# Shaping a nanobody against an ArsR-type protein

The target is an HTH arsR-type domain-containing protein from Eubacteriales. Its site spans helices and loops, with a hydrophobic patch and a stretch rich in glutamate.

Target sequence: MEHITYESLKKAEVIFRALADQTRLRIVRILFLGGESTVCELVDALQVPQYSVSRHLSILRHANIVNERREGAWRYYSALVKSESFAGKLLTIIGANLSEEQLELDLEMYKKRLSLRVDGKCVIGTDT

Starting nanobody: EVQLQASGGGLVQAGGSLRLSCAASGSGSRPIYMAWYRQSPGKERELVAKSAGNYKRYADSVKGRFTISNDAAKNTVDLQMNSLKPEDTAVYYCNAYFLRYDDDYIRTLDVWGQGTQVTVSS

Co-folded model of the target and the binder:
Amino acid sequence: MEHITYESLKKAEVIFRALADQTRLRIVRILFLGGESTVCELVDALQVPQYSVSRHLSILRHANIVNERREGAWRYYSALVKSESFAGKLLTIIGANLSEEQLELDLEMYKKRLSLRVDGKCVIGTDT
Amino acid sequence: EVQLQASGGGLVQAGGSLRLSCAASGSGSRPIYMAWYRQSPGKERELVAKSAGNYKRYADSVKGRFTISNDAAKNTVDLQMNSLKPEDTAVYYCNAYFLRYDDDYIRTLDVWGQGTQVTVSS
């Protein structure tokens, strides 16, 4: 069943500006397809410096594309969006219709990095 | 519910060929990627071939001998295995990665088939 969701022009501009960056597209694709992640997990998957990943996550969070939660000493980021929202449709396109070697390597490296979690939680992180 | 069915395994002499097929049921959308893995007794499951859009990747041990492709007539994702060696003996599993839509959120779904035995005799 089709459910039409409308977005304001101003919010659409904010979303598109936040997504107009190759590194942010890579981050969003990993989070959307791979699930919630810490900064260090994204650093390892993308081979991008931690300060850069953190800055990009902040930009994405202010655009309401990425959510943050804390658990103990760790901050977890996710791209969990409502399925019929404007952002949800864009993330579906980014996840399903954007594919090239770098993006697939990102996801492979990310999934390999997840094997370092214990009981579903990150234990190897920023002090490495 | 999405399910994957792998078929086409069997016994073949070294140097022979087999074609494995993977069919998905219960999904309304195309998978983000499909892959073939294999597992020999006592070893970890290893990637054999992966297909995502135009991107394809093969394990070094099978490159040049195996080909992953879509078969539109059968609506399957196939693994053509040529020049088979005894080392290729394993259970072969197909794997697919889907987007699933529910009432509230978009989620991902990592689906595995049961597996099909490939045995290559020397």
């Amino acid at each position: 069943m089709e459910h039409i969701t409308y977005e304001s022009l101003k919010k659409a501009e904010v979303i598109f500006r936040a997504l107009a960056d190759q590194t942010r597209l890579r981050i969003v694709r990993i989070l959307f397809l791979g699930g919630e992640s810490t900064v260090c997990e994204l650093v390892d998957a993308l081979q991008v410096p931690q300060y850069s990943v953190s800055r990009h996550l902040s930009i994405l969070r202010h655009a309401n594309i990425v959510n943050e939660r804390r658990e103990g000493a760790w901050r977890y980021y996710s791209a969990l969006v409502k399925s019929e929202s404007f952002a949800g449709k864009l993330l579906t396109i980014i996840g399903a219709n954007l594919s090239e070697e770098q993006l697939e390597l990102d996801l492979e490296m990310y999934k390999k990095r997840l094997s370092l979690r214990v009981d579903g939680k990150c234990v190897i992180g920023t002090d490495t | 519910e999405v399910q994957l069915q792998a078929s086409g395994g069997g016994l073949v002499q070294a140097g022979g060929s087999l074609r494995l097929s993977c069919a998905a049921s219960g999904s309304g959308s195309r998978p983000i990627y499909m892959a073939w893995y294999r597992q020999s007794p006592g070893k970890e499951r290893e990637l054999v071939a992966k297909s995502a859009g135009n991107y394809k990747r093969y394990a070094d041990s099978v490159k040049g001998r195996f080909t992953i492709s879509n078969d539109a007539a059968k609506n399957t994702v196939d693994l053509q295995m040529n020049s088979l060696k005894p080392e290729d003996t394993a259970v072969y599993y197909c794997n697919a990665y889907f987007l699933r839509y529910d009432d509230d959120y978009i989620r991902t779904l990592d689906v595995w088939g049961q597996g099909t035995q490939v045995t290559v005799s020397s």

All structures and binding effects here are computational predictions, not laboratory measurements. Numbering runs sequentially along each chain, without an antibody scheme, and residues belong to the binder unless marked as the target's. Each trial mutates the current lead, the best design so far.

## 1. Y33P+Y55S+Y97N+D104R

Y33 hydrogen-bonds to target K111, Y55 rests against target E101 and E104, and Y97 and D104 bond to the target backbone at L33 and S83. Is the Y33P+Y55S+Y97N+D104R variant predicted to outperform the starting design?

No, it falls far short. No reliable pose emerges, perhaps because anchors in all three CDR loops change together.

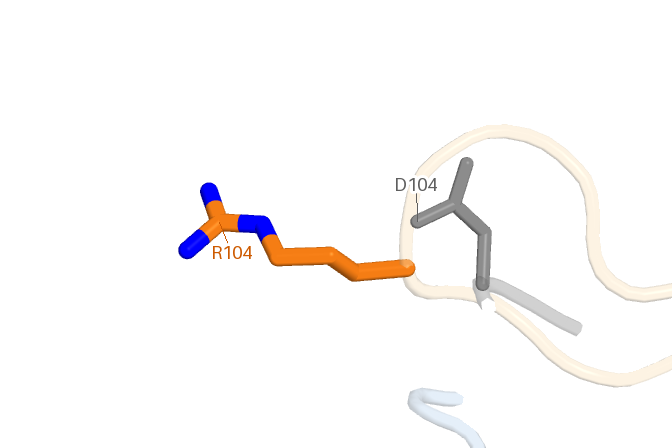
D104R has no target residue near enough to draw; close-ups show old side chains in gray, new ones in orange and target residues in blue. Here and below, any dashes link polar atoms that lie close in one sampled model; the discussion ignores those that don't recur across predictions.

## 2. I32V+Y97F

I32 in CDR1 and Y97 in CDR3 both touch target L33, and Y97 also reaches target K111. Does I32V+Y97F help or harm predicted binding?

It helps, and becomes the current lead. Both new residues still meet target L33, though F97 gives up the backbone hydrogen bond and the lysine contact. Nonpolar packing may be all this leucine needs, but neither mutation is tested alone.

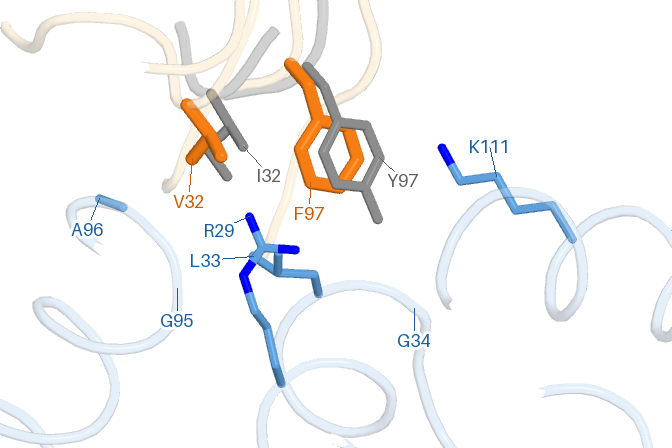
I32V+Y97F with target R29, L33, A96 and K111.

## 3. L99T+D103V

In CDR3, L99 lies against target F32 and T92, while D103 grazes target S83. If I introduce L99T+D103V, does predicted binding go down?

Yes, it drops sharply, leaving no dependable pose. Threonine is shorter and more polar than leucine, so it probably covers the hydrophobic patch poorly.

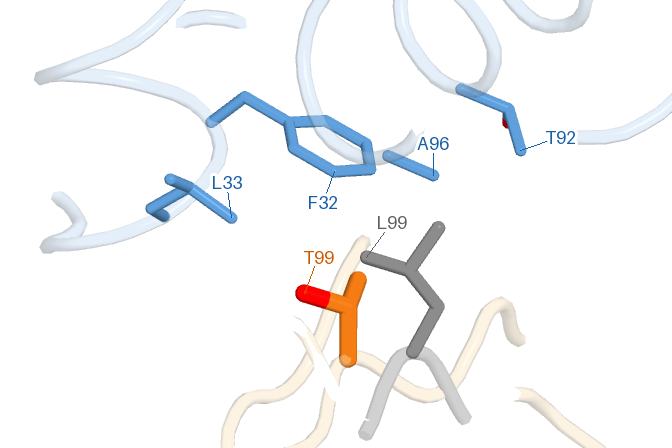
L99T with target F32, L33, T92 and A96.

## 4. R57E+F97I+D103N+I106M

R57 in CDR2 forms a salt bridge with target E108. F97 meets target L33, D103 skims target S83, and I106 nestles against target F32, S83 and G88. Is R57E+F97I+D103N+I106M expected to beat the current lead?

No, it does far worse and cannot be placed with confidence. Glutamate facing glutamate is a plausible cause, although the other mutations may contribute.

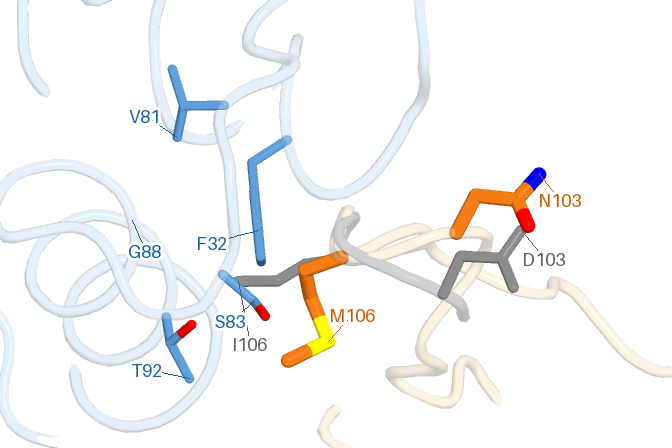
I106M+D103N with target F32, V81, S83 and G88.

## 5. V32Y+Y33E+R57Y+F97M

V32 and F97 share target L33, while Y33 and R57 pair with target K111 and E108. Put plainly, does V32Y+Y33E+R57Y+F97M help or harm?

It harms predicted binding greatly, and the pose is uncertain. A tyrosine may crowd position 32, and one at 57 cannot form a salt bridge.

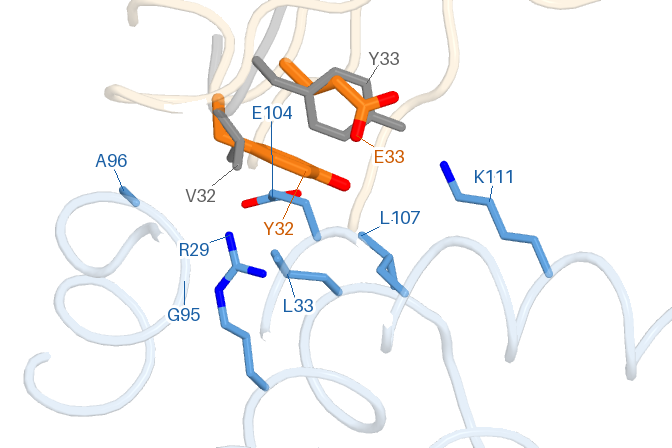
Y33E+V32Y with target L33, A96, E104 and K111.

## 6. A52V+Y55K+T108R

In CDR2, A52 and Y55 hydrogen-bond to target S99 and lean on target E104, with Y55 also covering target E100 and E101. T108 touches target L33. Does modelled binding fall with A52V+Y55K+T108R?

Yes, it falls. V52 makes only faint contact, and K55 bonds to the backbone of target S99 without the ring's packing. R108 bonds to the target backbone at L31 and F32, and Y37 gains target E108 and K111. These gains apparently cannot offset the losses, which include the R57 salt bridge and contacts from V32 and N54.

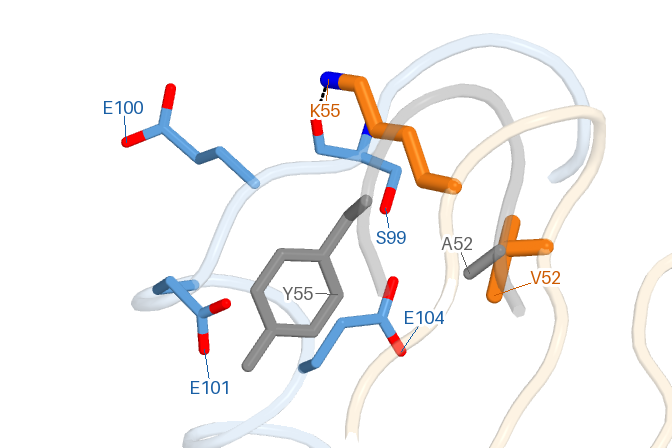
Y55K+A52V with target S99, E100, E101 and E104.

## 7. R57D+F97E

R57 pairs with target E108, and F97 sits against target L33. Is it correct that R57D+F97E is predicted to outperform the current lead?

No, it underperforms by a wide margin, with no trustworthy pose. Both acids look mismatched, since one would face a like charge and the other a leucine.

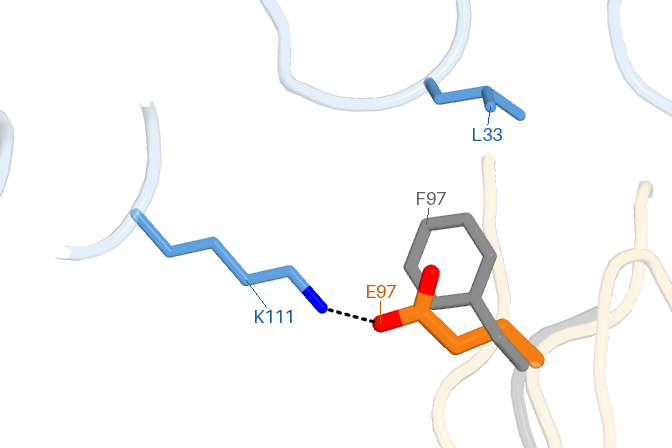
F97E with target L33 and K111.

## 8. S29F+R30K+Y101F

S29 and R30 in CDR1 have no consistent partner, and Y101 in CDR3 only brushes target S83 and T92. Is S29F+R30K+Y101F a help or a hindrance?

It helps predicted binding, and all three mutations carry forward. K30 lies against target A96 and hydrogen-bonds to target N97, F101 settles on target T92, and D103 gains a backbone hydrogen bond to target S83. F29 finds no steady partner, so the other two mutations are likelier contributors, though neither is isolated.

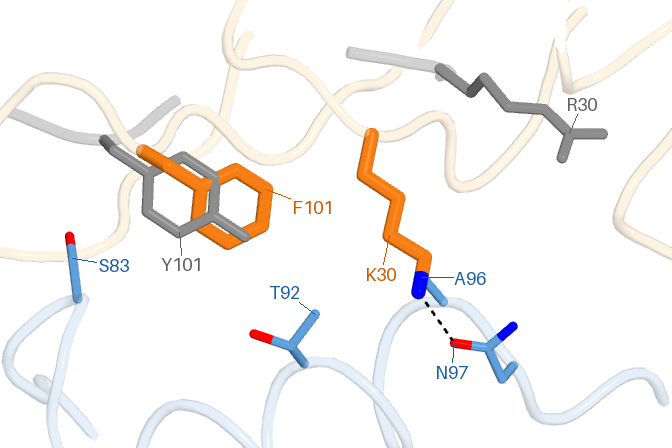
R30K+Y101F with target S83, T92, A96 and N97.

## 9. V32D+Y55N+F97W+F101L

V32 and F97 contact target L33, Y55 covers target E100, E101 and E104, and F101 meets target T92. Would V32D+Y55N+F97W+F101L lower computed binding?

Yes, steeply, and no convincing pose remains. Placing a charge beside target L33 and removing the ring at 55 are both plausible costs.

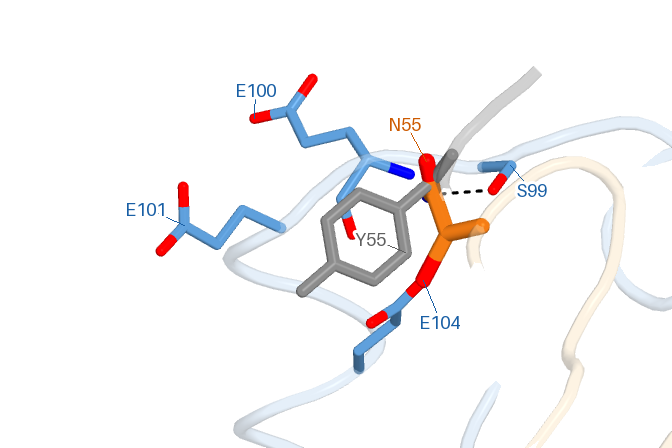
Y55N with target S99, E100, E101 and E104.

## 10. F97Y+L99I+Y105L

F97 touches target L33, L99 touches target F32 and T92, and Y105 lies along the target loop at L80, V81 and K82. Is F97Y+L99I+Y105L predicted to bind better than the current lead?

No, it does worse. Y97 regains its bond to the backbone of target L33, and I99 reaches target F32, L33, G95 and A96. However, L105 scarcely meets the loop, a loss that may outweigh those contacts.

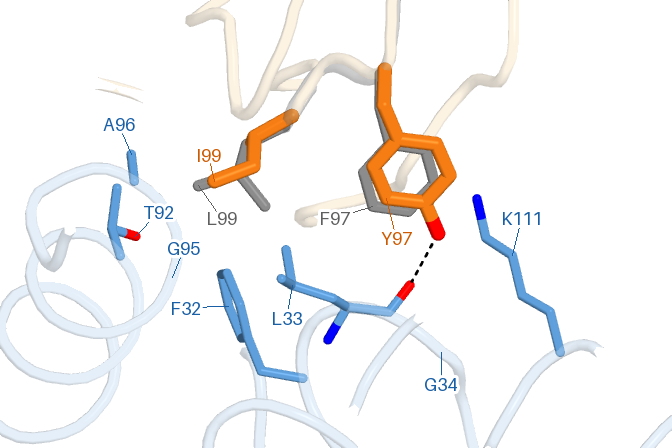
L99I+F97Y with target F32, L33, G95, A96 and K111.

## 11. K30R+L99F+Y105P

K30 holds target A96 and N97, L99 meets target F32 and T92, and Y105 spans target L80 to K82. Does K30R+L99F+Y105P help or hurt?

It hurts expected binding. F99 stays on the patch, but R30 has no steady contact and P105 only grazes target V81. K50 also loses its salt bridges to target E104 and E108, so the cost is probably spread across the interface.

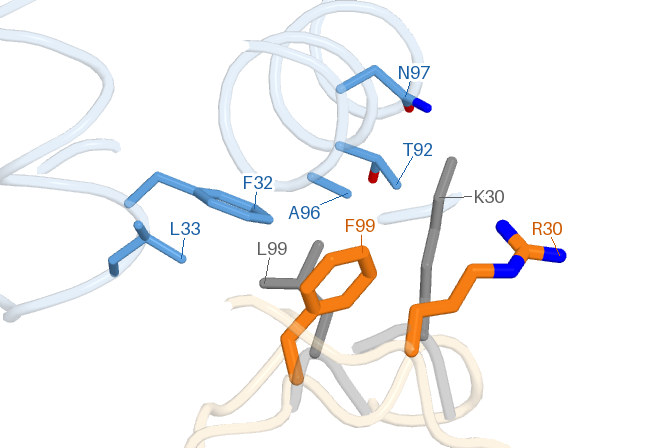
L99F+K30R with target F32, T92, A96 and N97.

## 12. V32I+L99A+F101M+T108P

V32 and T108 rest on target L33, L99 on target F32 and T92, and F101 on target T92. If I make V32I+L99A+F101M+T108P, does predicted binding weaken?

Yes, greatly, and the pose is unresolved. Alanine at 99 may leave a hollow over the hydrophobic patch, but the four effects cannot be separated.

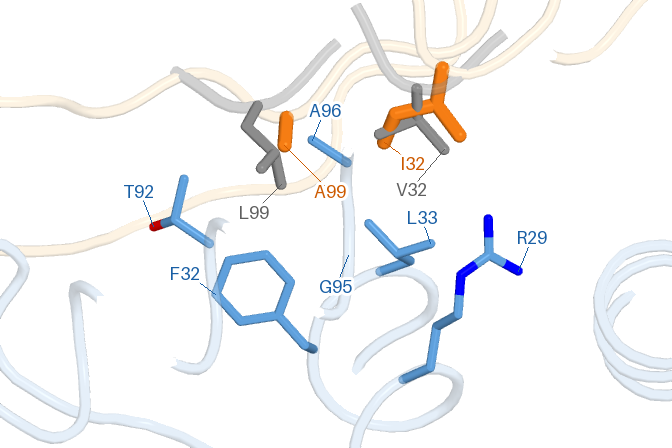
V32I+L99A with target F32, L33, T92 and A96.

## 13. D103L+D104G+Y105S

D103 and D104 make backbone hydrogen bonds to target S83, beside Y105 on target L80 to K82. Is D103L+D104G+Y105S expected to surpass the current lead?

No, it trails. All three new residues make little or no contact, and I106 loses its backbone bond to target V81 and its packing against target G88. The original side chains may help align CDR3 for backbone pairing.

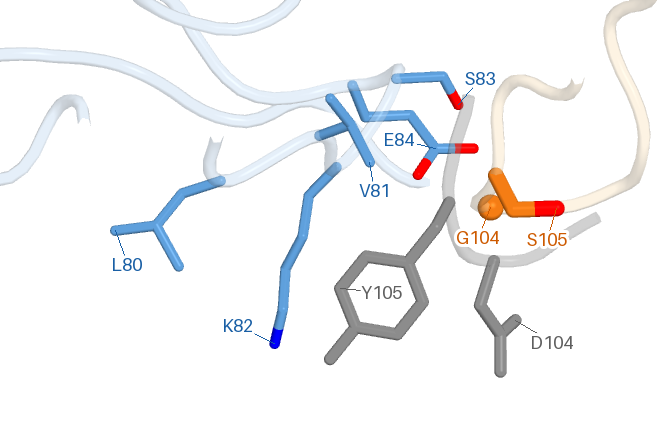
Y105S+D104G with target L80, V81, K82 and S83.

## 14. A52T+R57Q+F97W

A52 contacts target S99 and E104, R57 bridges to target E108, and F97 meets target L33. Does A52T+R57Q+F97W help or harm modelled binding?

It harms it severely. T52 adds a hydrogen bond to target E104, and W97 spreads across target L33, G34, L107 and K111. Yet Q57 hardly reaches target E108, and K50 loses its bridge to that glutamate too. The lost charge pairs may matter more than the added contacts, or tryptophan may be too bulky.

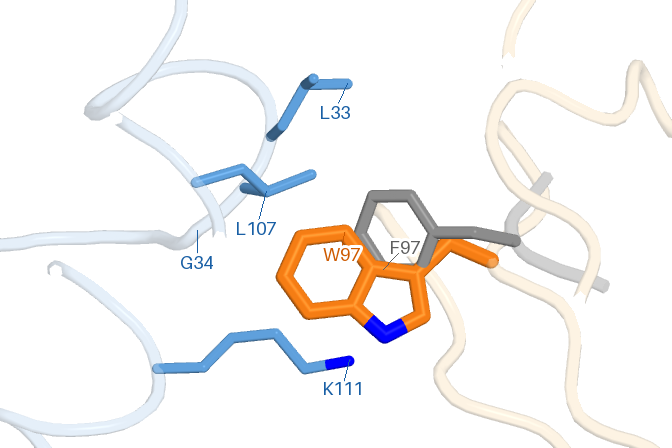
F97W with target L33, G34, L107 and K111.

## 15. G28N+F97L+F98V+T108P

G28 and F98 make no lasting target contact, while F97 and T108 both touch target L33. Does predicted binding go down with G28N+F97L+F98V+T108P?

No, it goes up, and this variant becomes the current lead. L97 and P108 still touch target L33, and N28 and V98 remain without partners, so these contacts do not explain the gain. Proline might stiffen CDR3 in a useful shape, although it does not rescue the variant in trial 12.

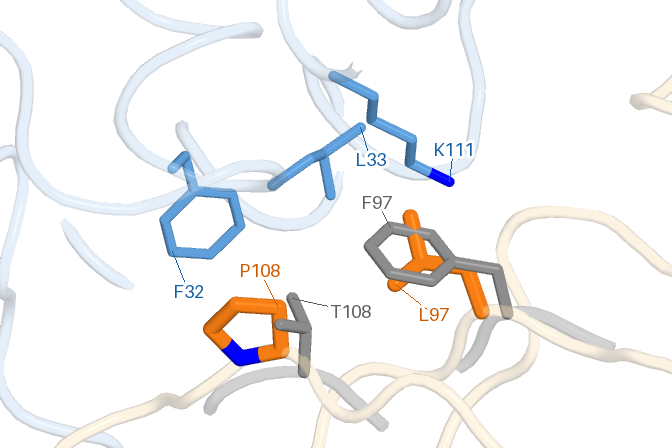
T108P+F97L with target F32, L33 and K111.

## 16. L97F+D103G+Y105L

L97 meets target L33, D103 now lacks a steady partner, and Y105 covers target L80 to K82. Is L97F+D103G+Y105L predicted to outdo the current lead?

No, it underperforms. F97 adds target L107, G103 makes a backbone bond to target S83, and D110 bridges to target K111. But L105 merely brushes the loop, and I106 lets go of target V81 and G88. As in trial 10, leucine seems a poor substitute for tyrosine's broad ring.

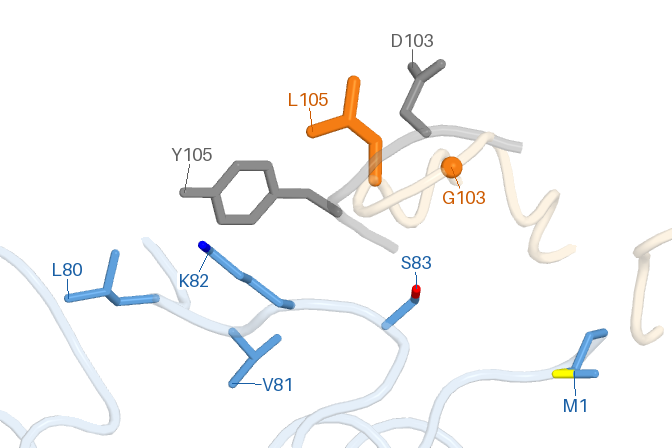
Y105L+D103G with target L80, V81, K82 and S83.

## 17. V32Q+F101Y

V32 fits against target L33 and A96, and F101 against target T92. Plainly, does V32Q+F101Y help or harm?

It does great harm to predicted binding. Q32 keeps target L33 and bonds to the backbone of target A96, while Y101 shifts to target S83. K30 loses target A96 and N97, and N54 loses its bond to target S99. The added polar groups may disturb more than they contribute.

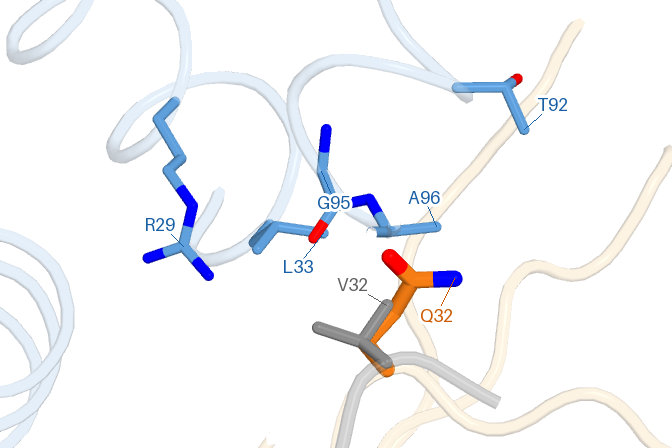
V32Q with target R29, L33, G95 and A96.

## Which design comes out best?

The design from trial 15 does, with predicted binding far better than the start. It carries G28N+S29F+R30K+I32V+Y97L+F98V+Y101F+T108P.

Final sequence: EVQLQASGGGLVQAGGSLRLSCAASGSNFKPVYMAWYRQSPGKERELVAKSAGNYKRYADSVKGRFTISNDAAKNTVDLQMNSLKPEDTAVYYCNALVLRFDDDYIRPLDVWGQGTQVTVSS

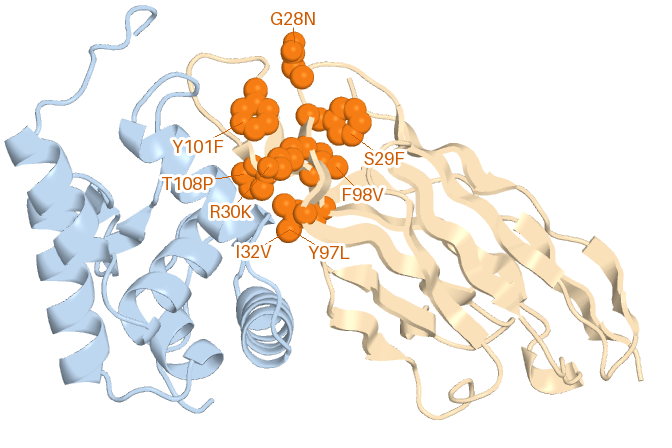
The final complex, with the target pale blue, the binder pale orange and side chains that differ from the start as orange spheres.

## What does this target want from a binder?

The predictions favor modestly sized nonpolar side chains over target F32 and L33, supplied by V32, L97, L99, I106 and P108. Nearby, they favor F101 on target T92 and K30 reaching target A96 and N97.

Along target L80 to S83, they favor the ring of Y105, flanked by backbone hydrogen bonds from D104 and I106. At the acidic helix, K50 and R57 supply positive charge for target E104 and E108, Y55 and the small A52 provide packing, and Y33 hydrogen-bonds to target K111.

Because mutations always come in groups, preferences at single positions remain inferences. Still, every variant replacing Y33, Y55, R57, L99 or Y105 is predicted to bind worse. The predictions also discourage acids facing target L33 or E108, polar residues at 32, tryptophan at 97, and new contacts gained at the expense of the salt bridges or loop pairing.